Researcher: The target is the polyisoprenoid-binding protein YceI from Cyclobacterium.

Target sequence: MRIALLLACCLTLPGLVEKDTLIIYHKEIIVKGKTSVGSFECSYDSQDGGDTLVFNRPSPVNSSLHFEIPVKDFGCGNFLLNHDFRKTLKAEEYPTCAVSVDRLSKVGQQIFGTIRVRMAGTDLCLEKVSFGQREGRLRGNLQLSMDQLGLDASSRLGGLVQVNEQIDLEINLYLEPS

Starting minibinder sequence: EVVKIVEKIYDGEDLYVYIYDKDGVRNTLFVKNALDQNLMLNFKLKDGDEVFVLIKDGEVYAFYQDGDDIYVVKAQ

Folding the sequences together gives this model.
């Protein structure tokens, strides 16, 4: 009699649809590589805030974030690495690169997204990238190769340094406290 | 010109790099346990110029920027 009515009420509860909104106040992109003489990191750090990410667990909302980054704004820790980084990315021909994060979805405690990278005139799309969420930060990591980017990884500095084919891209999105 | 001459001296496993600037002033970089290691080091000369030091396969190279160009001096 009333048992069927209780089951119907459970099936209609709006708790099956959820929206999450995250506000990004700080963005960091780190390009990491290894060479025959040590590792390098080149980073971009944006103080521009106010970007908003929206995602929905049962029906992911298309949520996108796009950064247009001047290649010259990456810092590698010294004049030589800065010069080499800009030359490798062909900064005179392609003075900016871009990173896009979209299709964010949350399944349980796991966050996934699609990352699009434009560097040195090459576009890459990596789907289902896992983002770690720790104390106010979303972190995505991508393993790329110089070959995927159409870059020459043979030698640098007159043949003295060999650059490893594998390049790691780390994306850090710093979240406003809620 | 920022660097005229570079010299390297190993004392056991330790390395002394002597960098002579355009005025002949000697700058000394000490690198502990440098033998059989490949290293990259930033170094600032007494005159304020920056030098990037590469230690590779027992050889020492000093890189510097002068204008828009990058130069290298191999240690003797």
């Amino acid at each position: 009699m009333r048992i069927a009515l209780l089951l119907a009420c459970c099936l209609t509860l709006p708790g099956l649809v959820e929206k999450d909104t995250l506000i990004i106040y700080h963005k960091e992109i780190i390009v990491k590589g290894k060479t025959s003489v040590g590792s390098f990191e080149c980073s971009y750090d944006s103080q521009d805030g106010g970007d908003t990410l929206v995602f929905n667990r049962p029906s992911p909302v298309n949520s996108s974030l796009h950064f247009e980054i001047p290649v010259k704004d990456f810092g590698c820790g010294n004049f030589l690495l800065n010069h080499d980084f800009r030359k490798t990315l062909k900064a005179e021909e392609y003075p900016t690169c871009a990173v896009s994060v979209d299709r964010l979805s949350k399944v349980g405690q796991q966050i996934f997204g699609t990352i699009r990278v434009r560097m040195a005139g090459t576009d890459l799309c990596l789907e289902k990238v896992s983002f770690g969420q720790r104390e106010g930060r979303l972190r995505g990591n991508l393993q790329l190769s110089m070959d995927q980017l159409g870059l020459d990884a043979s030698s640098r500095l007159g043949g003295l340094v060999q650059v490893n084919e594998q390049i790691d891209l780390e994306i850090n999105l710093y979240l406003e406290p809620s | 010109e920022v660097v005229k001459i570079v010299e390297k001296i190993y004392d056991g496993e330790d390395l002394y790099v002597y960098i002579y600037d355009k005025d002949g002033v000697r700058n000394t970089l000490f690198v502990k346990n440098a033998l059989d290691q490949n290293l990259m080091l930033n170094f600032k000369l007494k005159d304020g110029d920056e030098v990037f030091v590469l230690i590779k396969d027992g050889e020492v190279y000093a890189f510097y920027q002068d204008g828009d160009d990058i130069y290298v001096v191999k240690a003797q």

Modeller: All structures and outcomes here are computed predictions about the binding interface, not measurements.

Researcher: Are the binder substitutions Tyr61 to Gly, Phe63 to Tyr and Ile70 to Leu tolerated together without loss of affinity?

Modeller: No, predicted affinity falls sharply. In the starting design, Tyr61 rests on target Leu160, Phe63 on target Leu80 and Leu157, and Ile70 on target Leu80 and His83. The variant cannot be placed reliably, perhaps because this largely hydrophobic packing is disturbed.

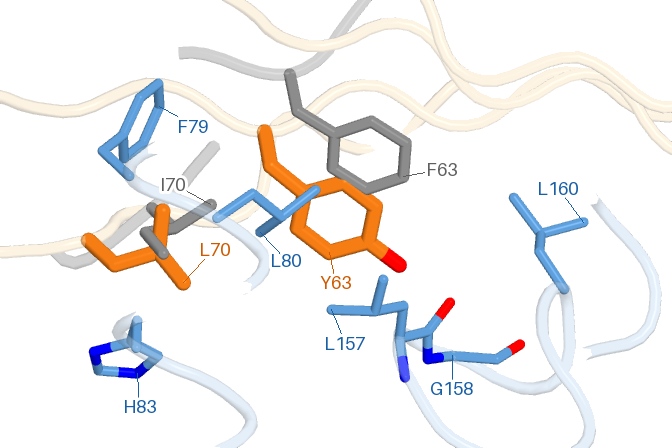
Phe63 to Tyr and Ile70 to Leu near target Leu80, His83 and Leu157, with old side chains gray, new ones orange and target residues blue. Throughout, dashed lines are the polar contacts of just the one model drawn; the text counts only contacts that most of the models share.

Researcher: Would Tyr61 to Phe with Ile70 to Asp make the binder better?

Modeller: Probably not; it looks worse than the start, and its position on the target is uncertain. Phe61 keeps the ring that meets target Leu160, whereas Asp70 would bring a charge beside target Leu80. That makes aspartate the likelier cause, though neither substitution appears alone.

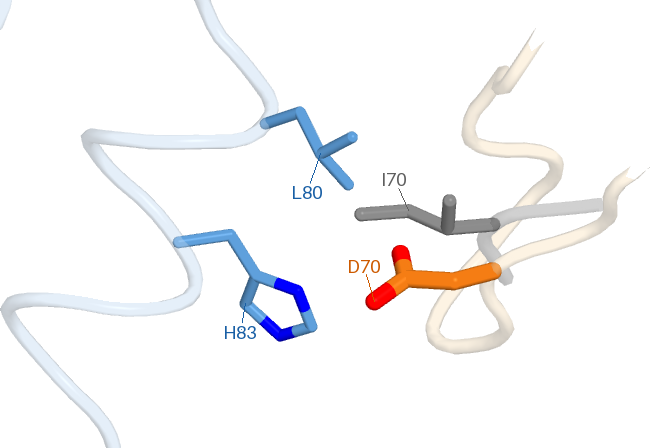
Ile70 to Asp beside target Leu80 and His83.

Researcher: Choose one label for Asn27 to His, Leu39 to Ser and Phe52 to Val: beneficial, detrimental or neutral.

Modeller: Detrimental, in the prediction. Originally, Asn27 has no consistent target contact, Leu39 grazes target Val37, and Phe52, on strand 5, lies against target Asn78, Phe79 and Leu80. Without a dependable bound structure, contacts cannot show which substitution matters.

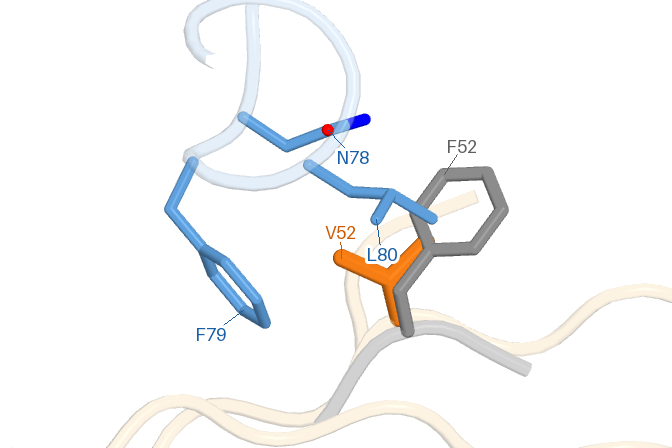
Phe52 to Val beside target Asn78, Phe79 and Leu80.

Researcher: Is the variant with Leu39 to Phe and Tyr61 to Leu expected to keep, gain or lose binding?

Modeller: It is expected to lose a great deal, so the start remains the current lead. No convincing complex emerges. Extra bulk near target Val37 or loss of the aromatic ring against target Leu160 could be responsible.

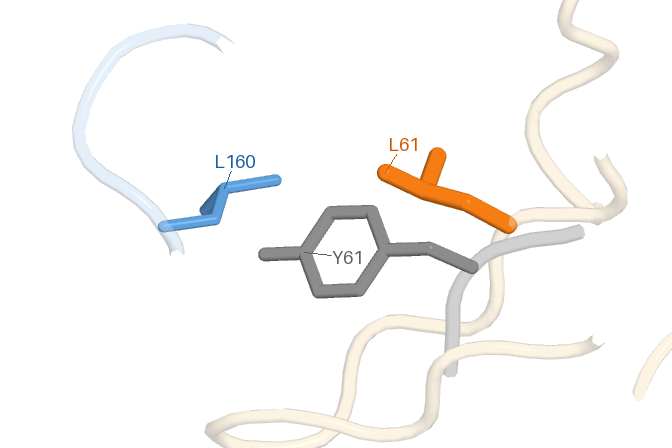
Tyr61 to Leu beside target Leu160.

Researcher: Could Asn42 to Ser with Phe52 to Val weaken the interaction?

Modeller: Unlikely; the pair is predicted to strengthen it greatly, and this becomes the current lead. Ser42, on strand 4, gives up the hydrogen bond to target Asn78, while Val52 still reaches target Asn78, Phe79 and Leu80. Binder Met40 gains contact with target Leu81, and binder Leu54 with target Val161. Smaller side chains may let the surfaces settle together, but neither substitution can take sole credit.

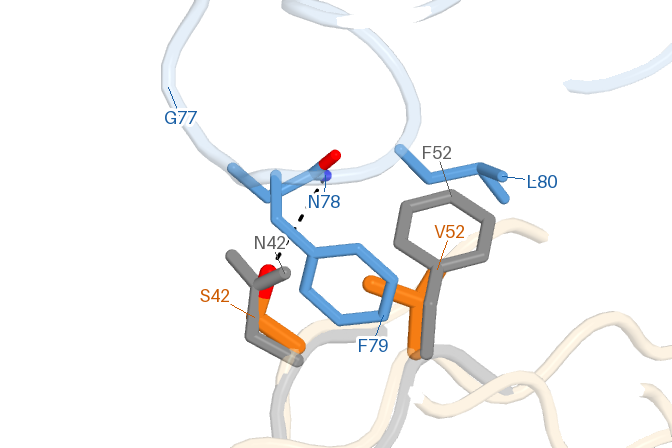
Phe52 to Val and Asn42 to Ser near target Gly77, Asn78, Phe79 and Leu80.

Researcher: How would you characterise the impact of Glu50 to Ile, Leu54 to Phe and Lys56 to His on the bound state?

Modeller: The modelled bound state is destabilised. Along strand 5, Ile50 keeps the contact with target Phe79, and Phe54 trades target Val37 for Leu80 and Leu157. His56 lacks lysine's hydrogen bond to the backbone of target Leu160, and binder Asn38 also leaves target Val37. These losses may outweigh the larger ring's new packing.

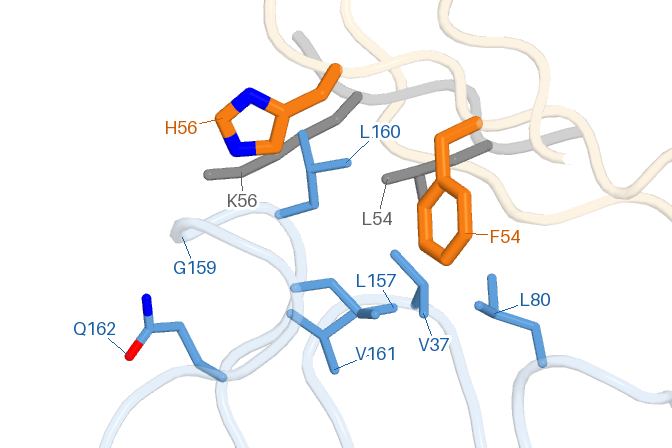
Leu54 to Phe and Lys56 to His near target Val37, Leu80, Leu157 and Leu160.

Researcher: Are Ser42 to Asn, Lys56 to Ile and Gln65 to His tolerated without loss of affinity?

Modeller: Yes, and predicted affinity even improves, making this the current lead. Asn42 hydrogen-bonds to target Asn78 and the backbone of target Gly77. Ile56 loses lysine's hydrogen bond but lies against target Val37 as well as Leu160, a good chemical match for a branched hydrophobic side chain. His65, like glutamine, meets target Phe79. The gain comes despite binder Leu54 easing away from target Val37, Leu160 and Val161.

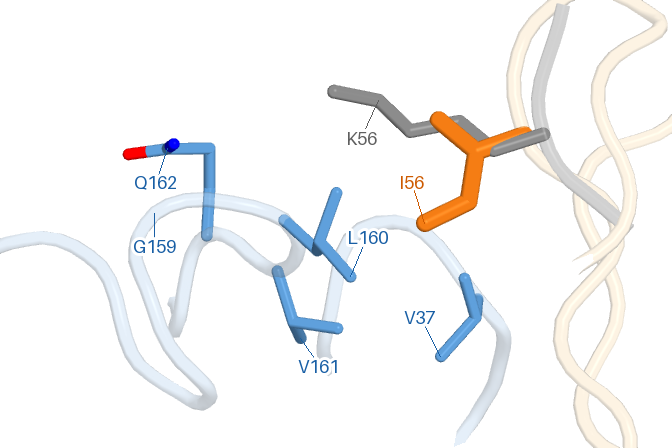
Lys56 to Ile near target Val37 and Leu160.

Researcher: Would Val2 to Ile, Leu39 to Ser and His65 to Gln make the binder better?

Modeller: Probably not; it looks about unchanged, so the current lead stays. Loop position 2 has no lasting target contact either way, Ser39 only brushes target Val37 as leucine does, and Gln65 preserves the contact with target Phe79.

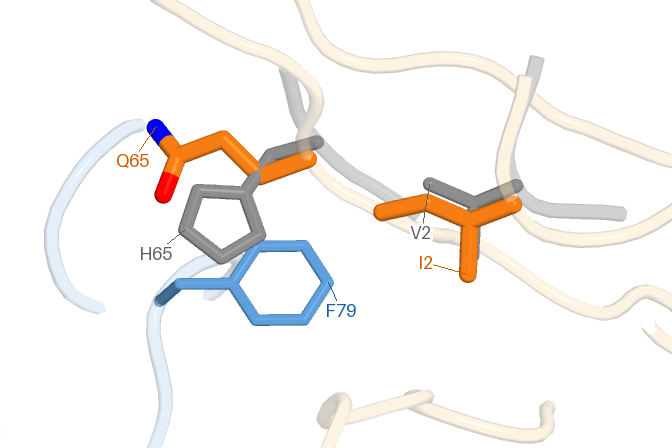
His65 to Gln and Val2 to Ile, shown with target Phe79.

Researcher: Is Leu39 to Gly with Ile70 to Leu beneficial, detrimental or neutral?

Modeller: Strongly detrimental, as modelled, with no trustworthy binding arrangement. In the current lead, Ile70 on strand 7 fits against target Phe79, Leu80 and His83, where leucine's different branching may fit poorly. Leu39 hardly meets the target, but a flexible glycine could loosen strand 4.

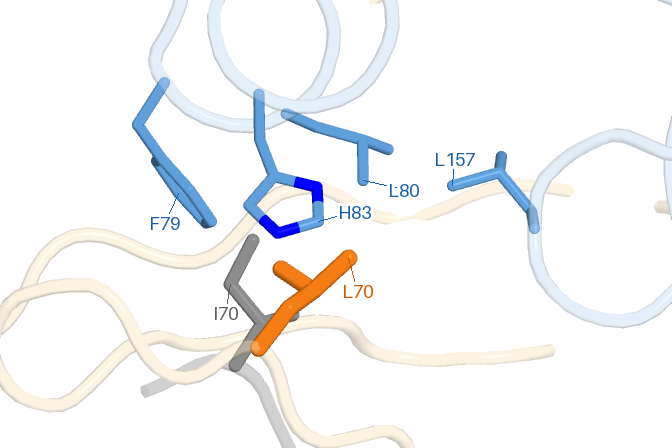
Ile70 to Leu near target Phe79, Leu80 and His83.

Researcher: Should I expect Leu54 to Glu with Phe63 to Leu to keep, gain or lose binding?

Modeller: A large loss is predicted. Leu54 skims target Val37, Leu157, Leu160 and Val161, whereas Glu54 only grazes target Leu80. Leu63 retains target Leu80 but loses Phe79 and Leu160. The binder shifts, and its Asn42 loses the hydrogen bond to target Gly77. A charge facing such a hydrophobic patch is plausibly costly.

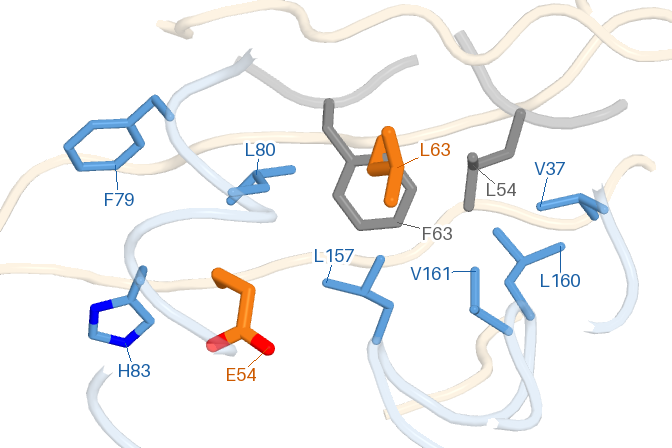
Phe63 to Leu and Leu54 to Glu near target Val37, Phe79, Leu80 and Leu160.

Researcher: Could Met40 to Val with Phe63 to Arg weaken the interaction?

Modeller: Yes, severe weakening is predicted, and the variant's placement is unresolved. Met40 contacts target Val37 and Leu81 and shares a backbone-to-backbone hydrogen bond with that valine. Val40 could keep such a bond but has less reach, while Arg63 would put a charge among target Phe79, Leu80 and Leu160.

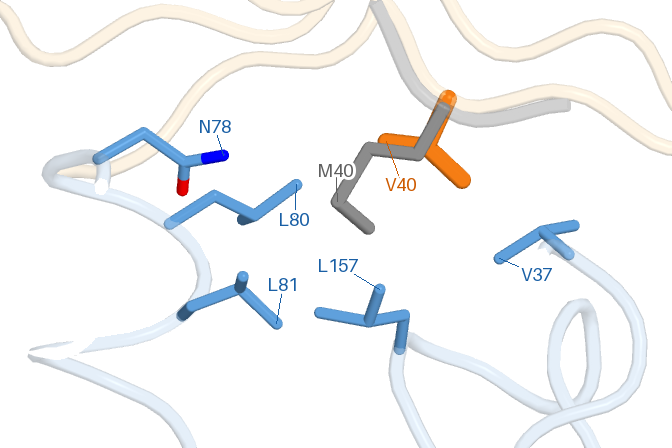
Met40 to Val, laid onto the current lead's pose, near target Val37 and Leu81.

Researcher: How do Leu39 to Ser, Ile56 to Lys and His65 to Gln affect the bound state?

Modeller: It is predicted to be destabilised. Lys56 regains the hydrogen bond to target Leu160 but loses target Val37, while binder Leu54 recovers its packing. Ser39 and Gln65 are roughly neutral alongside Ile2, which points to lysine as the cause. Hydrophobic contact at position 56 seems worth more than that hydrogen bond.

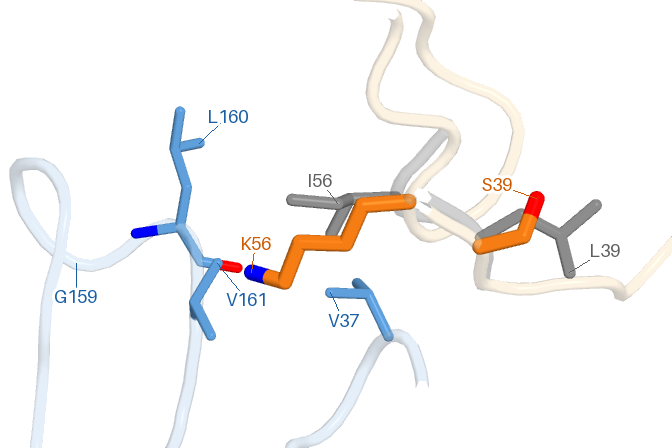
Ile56 to Lys and Leu39 to Ser near target Val37 and Leu160.

Researcher: Is Leu54 to Val with Phe63 to Leu tolerated without loss of affinity?

Modeller: Yes, computed affinity is about unchanged, and the current lead stays. Val54 just reaches target Val37, and Leu63 sits against target Leu80 and Leu157 instead of Phe79, Leu80 and Leu160. Since Leu63 is acceptable here, glutamate at position 54 probably explains the earlier pair's large loss.

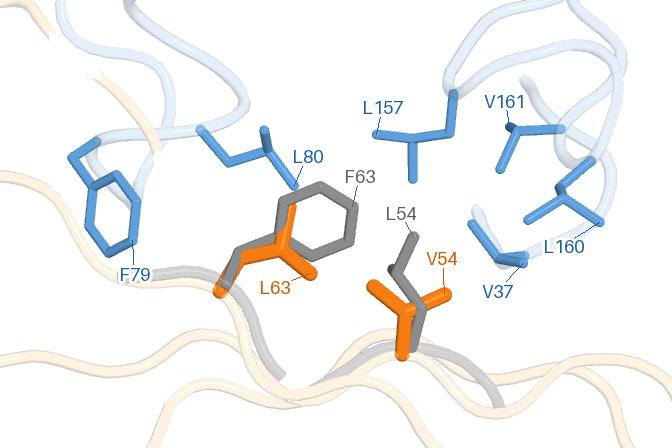
Phe63 to Leu and Leu54 to Val near target Val37, Leu80 and Leu157.

Researcher: Would Glu50 to Asp with Val51 to Ile make the binder better?

Modeller: Probably not; the prediction is much the same, and neither is carried forward. Asp50 keeps the charge and the contact with target Phe79, which binder position 51 scarcely touches with either side chain.

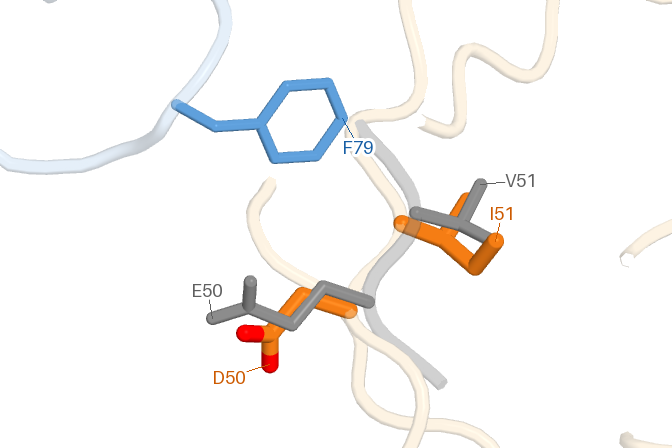
Glu50 to Asp and Val51 to Ile beside target Phe79.

Researcher: Which label fits Tyr61 to Arg with Phe63 to His: beneficial, detrimental or neutral?

Modeller: Detrimental, by a wide predicted margin, with no well-defined complex. The original rings on strand 6 both cover target Leu160, and Phe63 also meets target Phe79 and Leu80. Charged or polar replacements probably suit that nonpolar surface poorly.

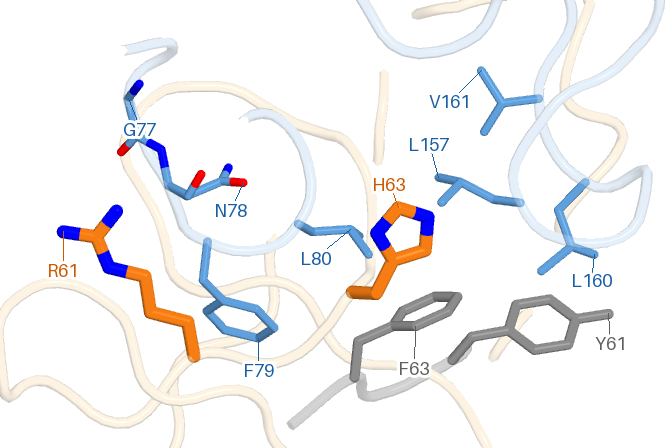
Phe63 to His and Tyr61 to Arg, laid onto the current lead's pose, near target Phe79, Leu80 and Leu160.

Researcher: Is the variant with Leu39 to Glu, Val52 to Ala and Asp68 to Ala likely to keep, gain or lose binding?

Modeller: It is expected to lose heavily. Ala52 holds target Phe79 and Leu80 but loses Asn78, and binder Asn42 no longer bonds to target Gly77. Glu39 still grazes target Val37, while Ala68 gives up a faint loop contact with target His83. Alanine may be too small at position 52, though the other substitutions could contribute.

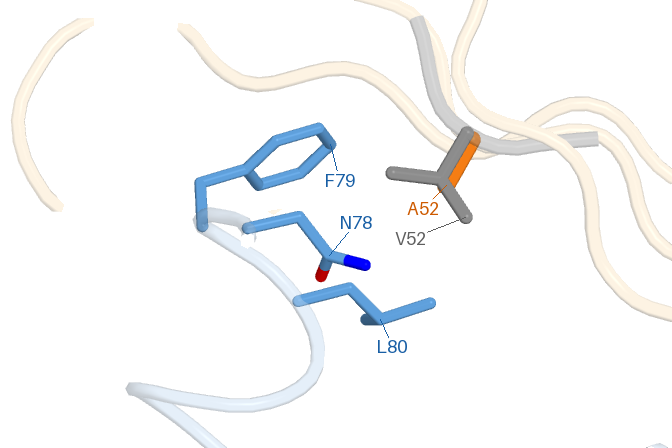
Val52 to Ala beside target Asn78, Phe79 and Leu80.

Researcher: Could Leu54 to Ile with His65 to Met weaken the interaction?

Modeller: Unlikely; predicted binding stays similar, and the current lead is retained. Ile54, like leucine, only skims the hydrophobic patch around target Val37 and Leu160, and Met65 takes over histidine's contact with target Phe79.

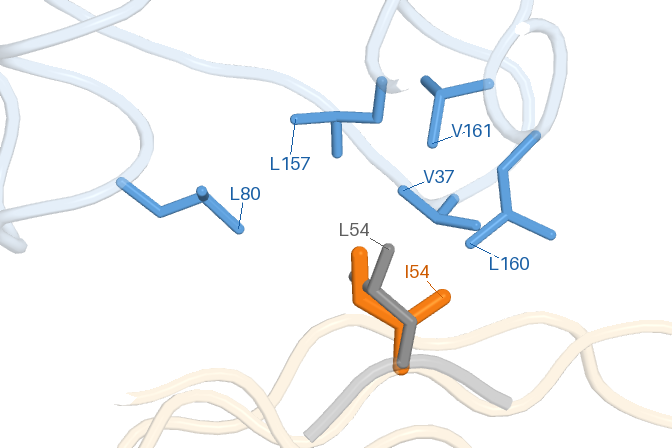
Leu54 to Ile near target Val37, Leu80, Leu157, Leu160 and Val161.

Researcher: What is the impact of Asn38 to Asp with Ile70 to Val on the bound state?

Modeller: The computed bound state is destabilised. Asp38, in a loop, still meets target Val37, but the shorter Val70 loses target Leu80 while keeping Phe79 and His83. Binder Met40 and Asn42 also lose their hydrogen bonds to the target backbone, suggesting a poorer fit beyond the substituted sites.

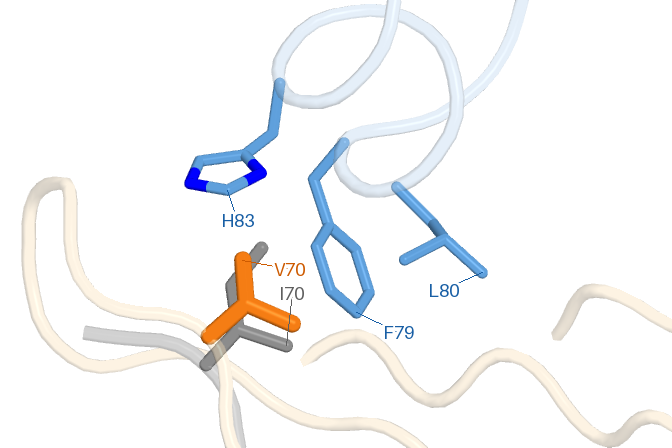
Ile70 to Val beside target Phe79, Leu80 and His83.

Researcher: Which design is best overall?

Modeller: The current lead, carrying Phe52 to Val, Lys56 to Ile and Gln65 to His, with Asn42 restored. It ranks far above the start, and its interface is confidently predicted.

Final sequence: EVVKIVEKIYDGEDLYVYIYDKDGVRNTLFVKNALDQNLMLNFKLKDGDEVVVLIIDGEVYAFYHDGDDIYVVKAQ

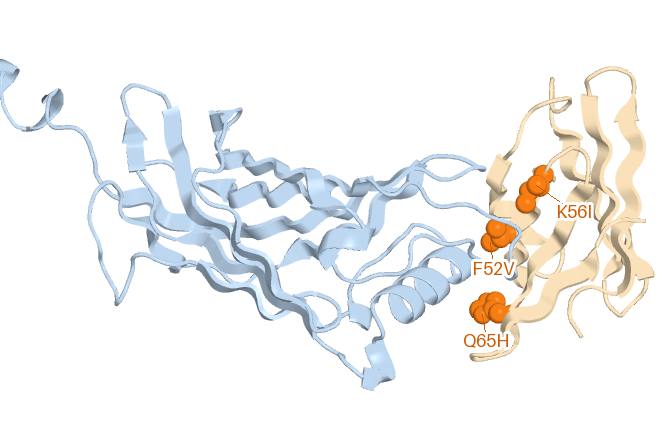
The whole final complex, with the target pale blue, the binder pale orange and side chains that differ from the start as orange spheres.

Researcher: What does this target want from a binder?

Modeller: The predictions favor well-sized hydrophobic side chains over target Val37, Phe79, Leu80, Leu81 and Leu160. On the binder, that means a long Met40, a compact Val52, branched Ile56 and Ile70, an aromatic Tyr61, and Phe63, where leucine also serves alongside Val54. Hydrogen bonds from Asn42 to target Gly77 and Asn78, and from the Met40 backbone to target Val37, complement this packing.

There is room for Glu or Asp at binder position 50, Leu, Val or Ile at 54, and His, Gln or Met at 65. The predictions favor avoiding charges at 54, 56, 61, 63 and 70, glycine at 39 or 61, alanine at 52, and reshaping Ile70. Because the substitutions come in groups, each of these preferences remains an inference.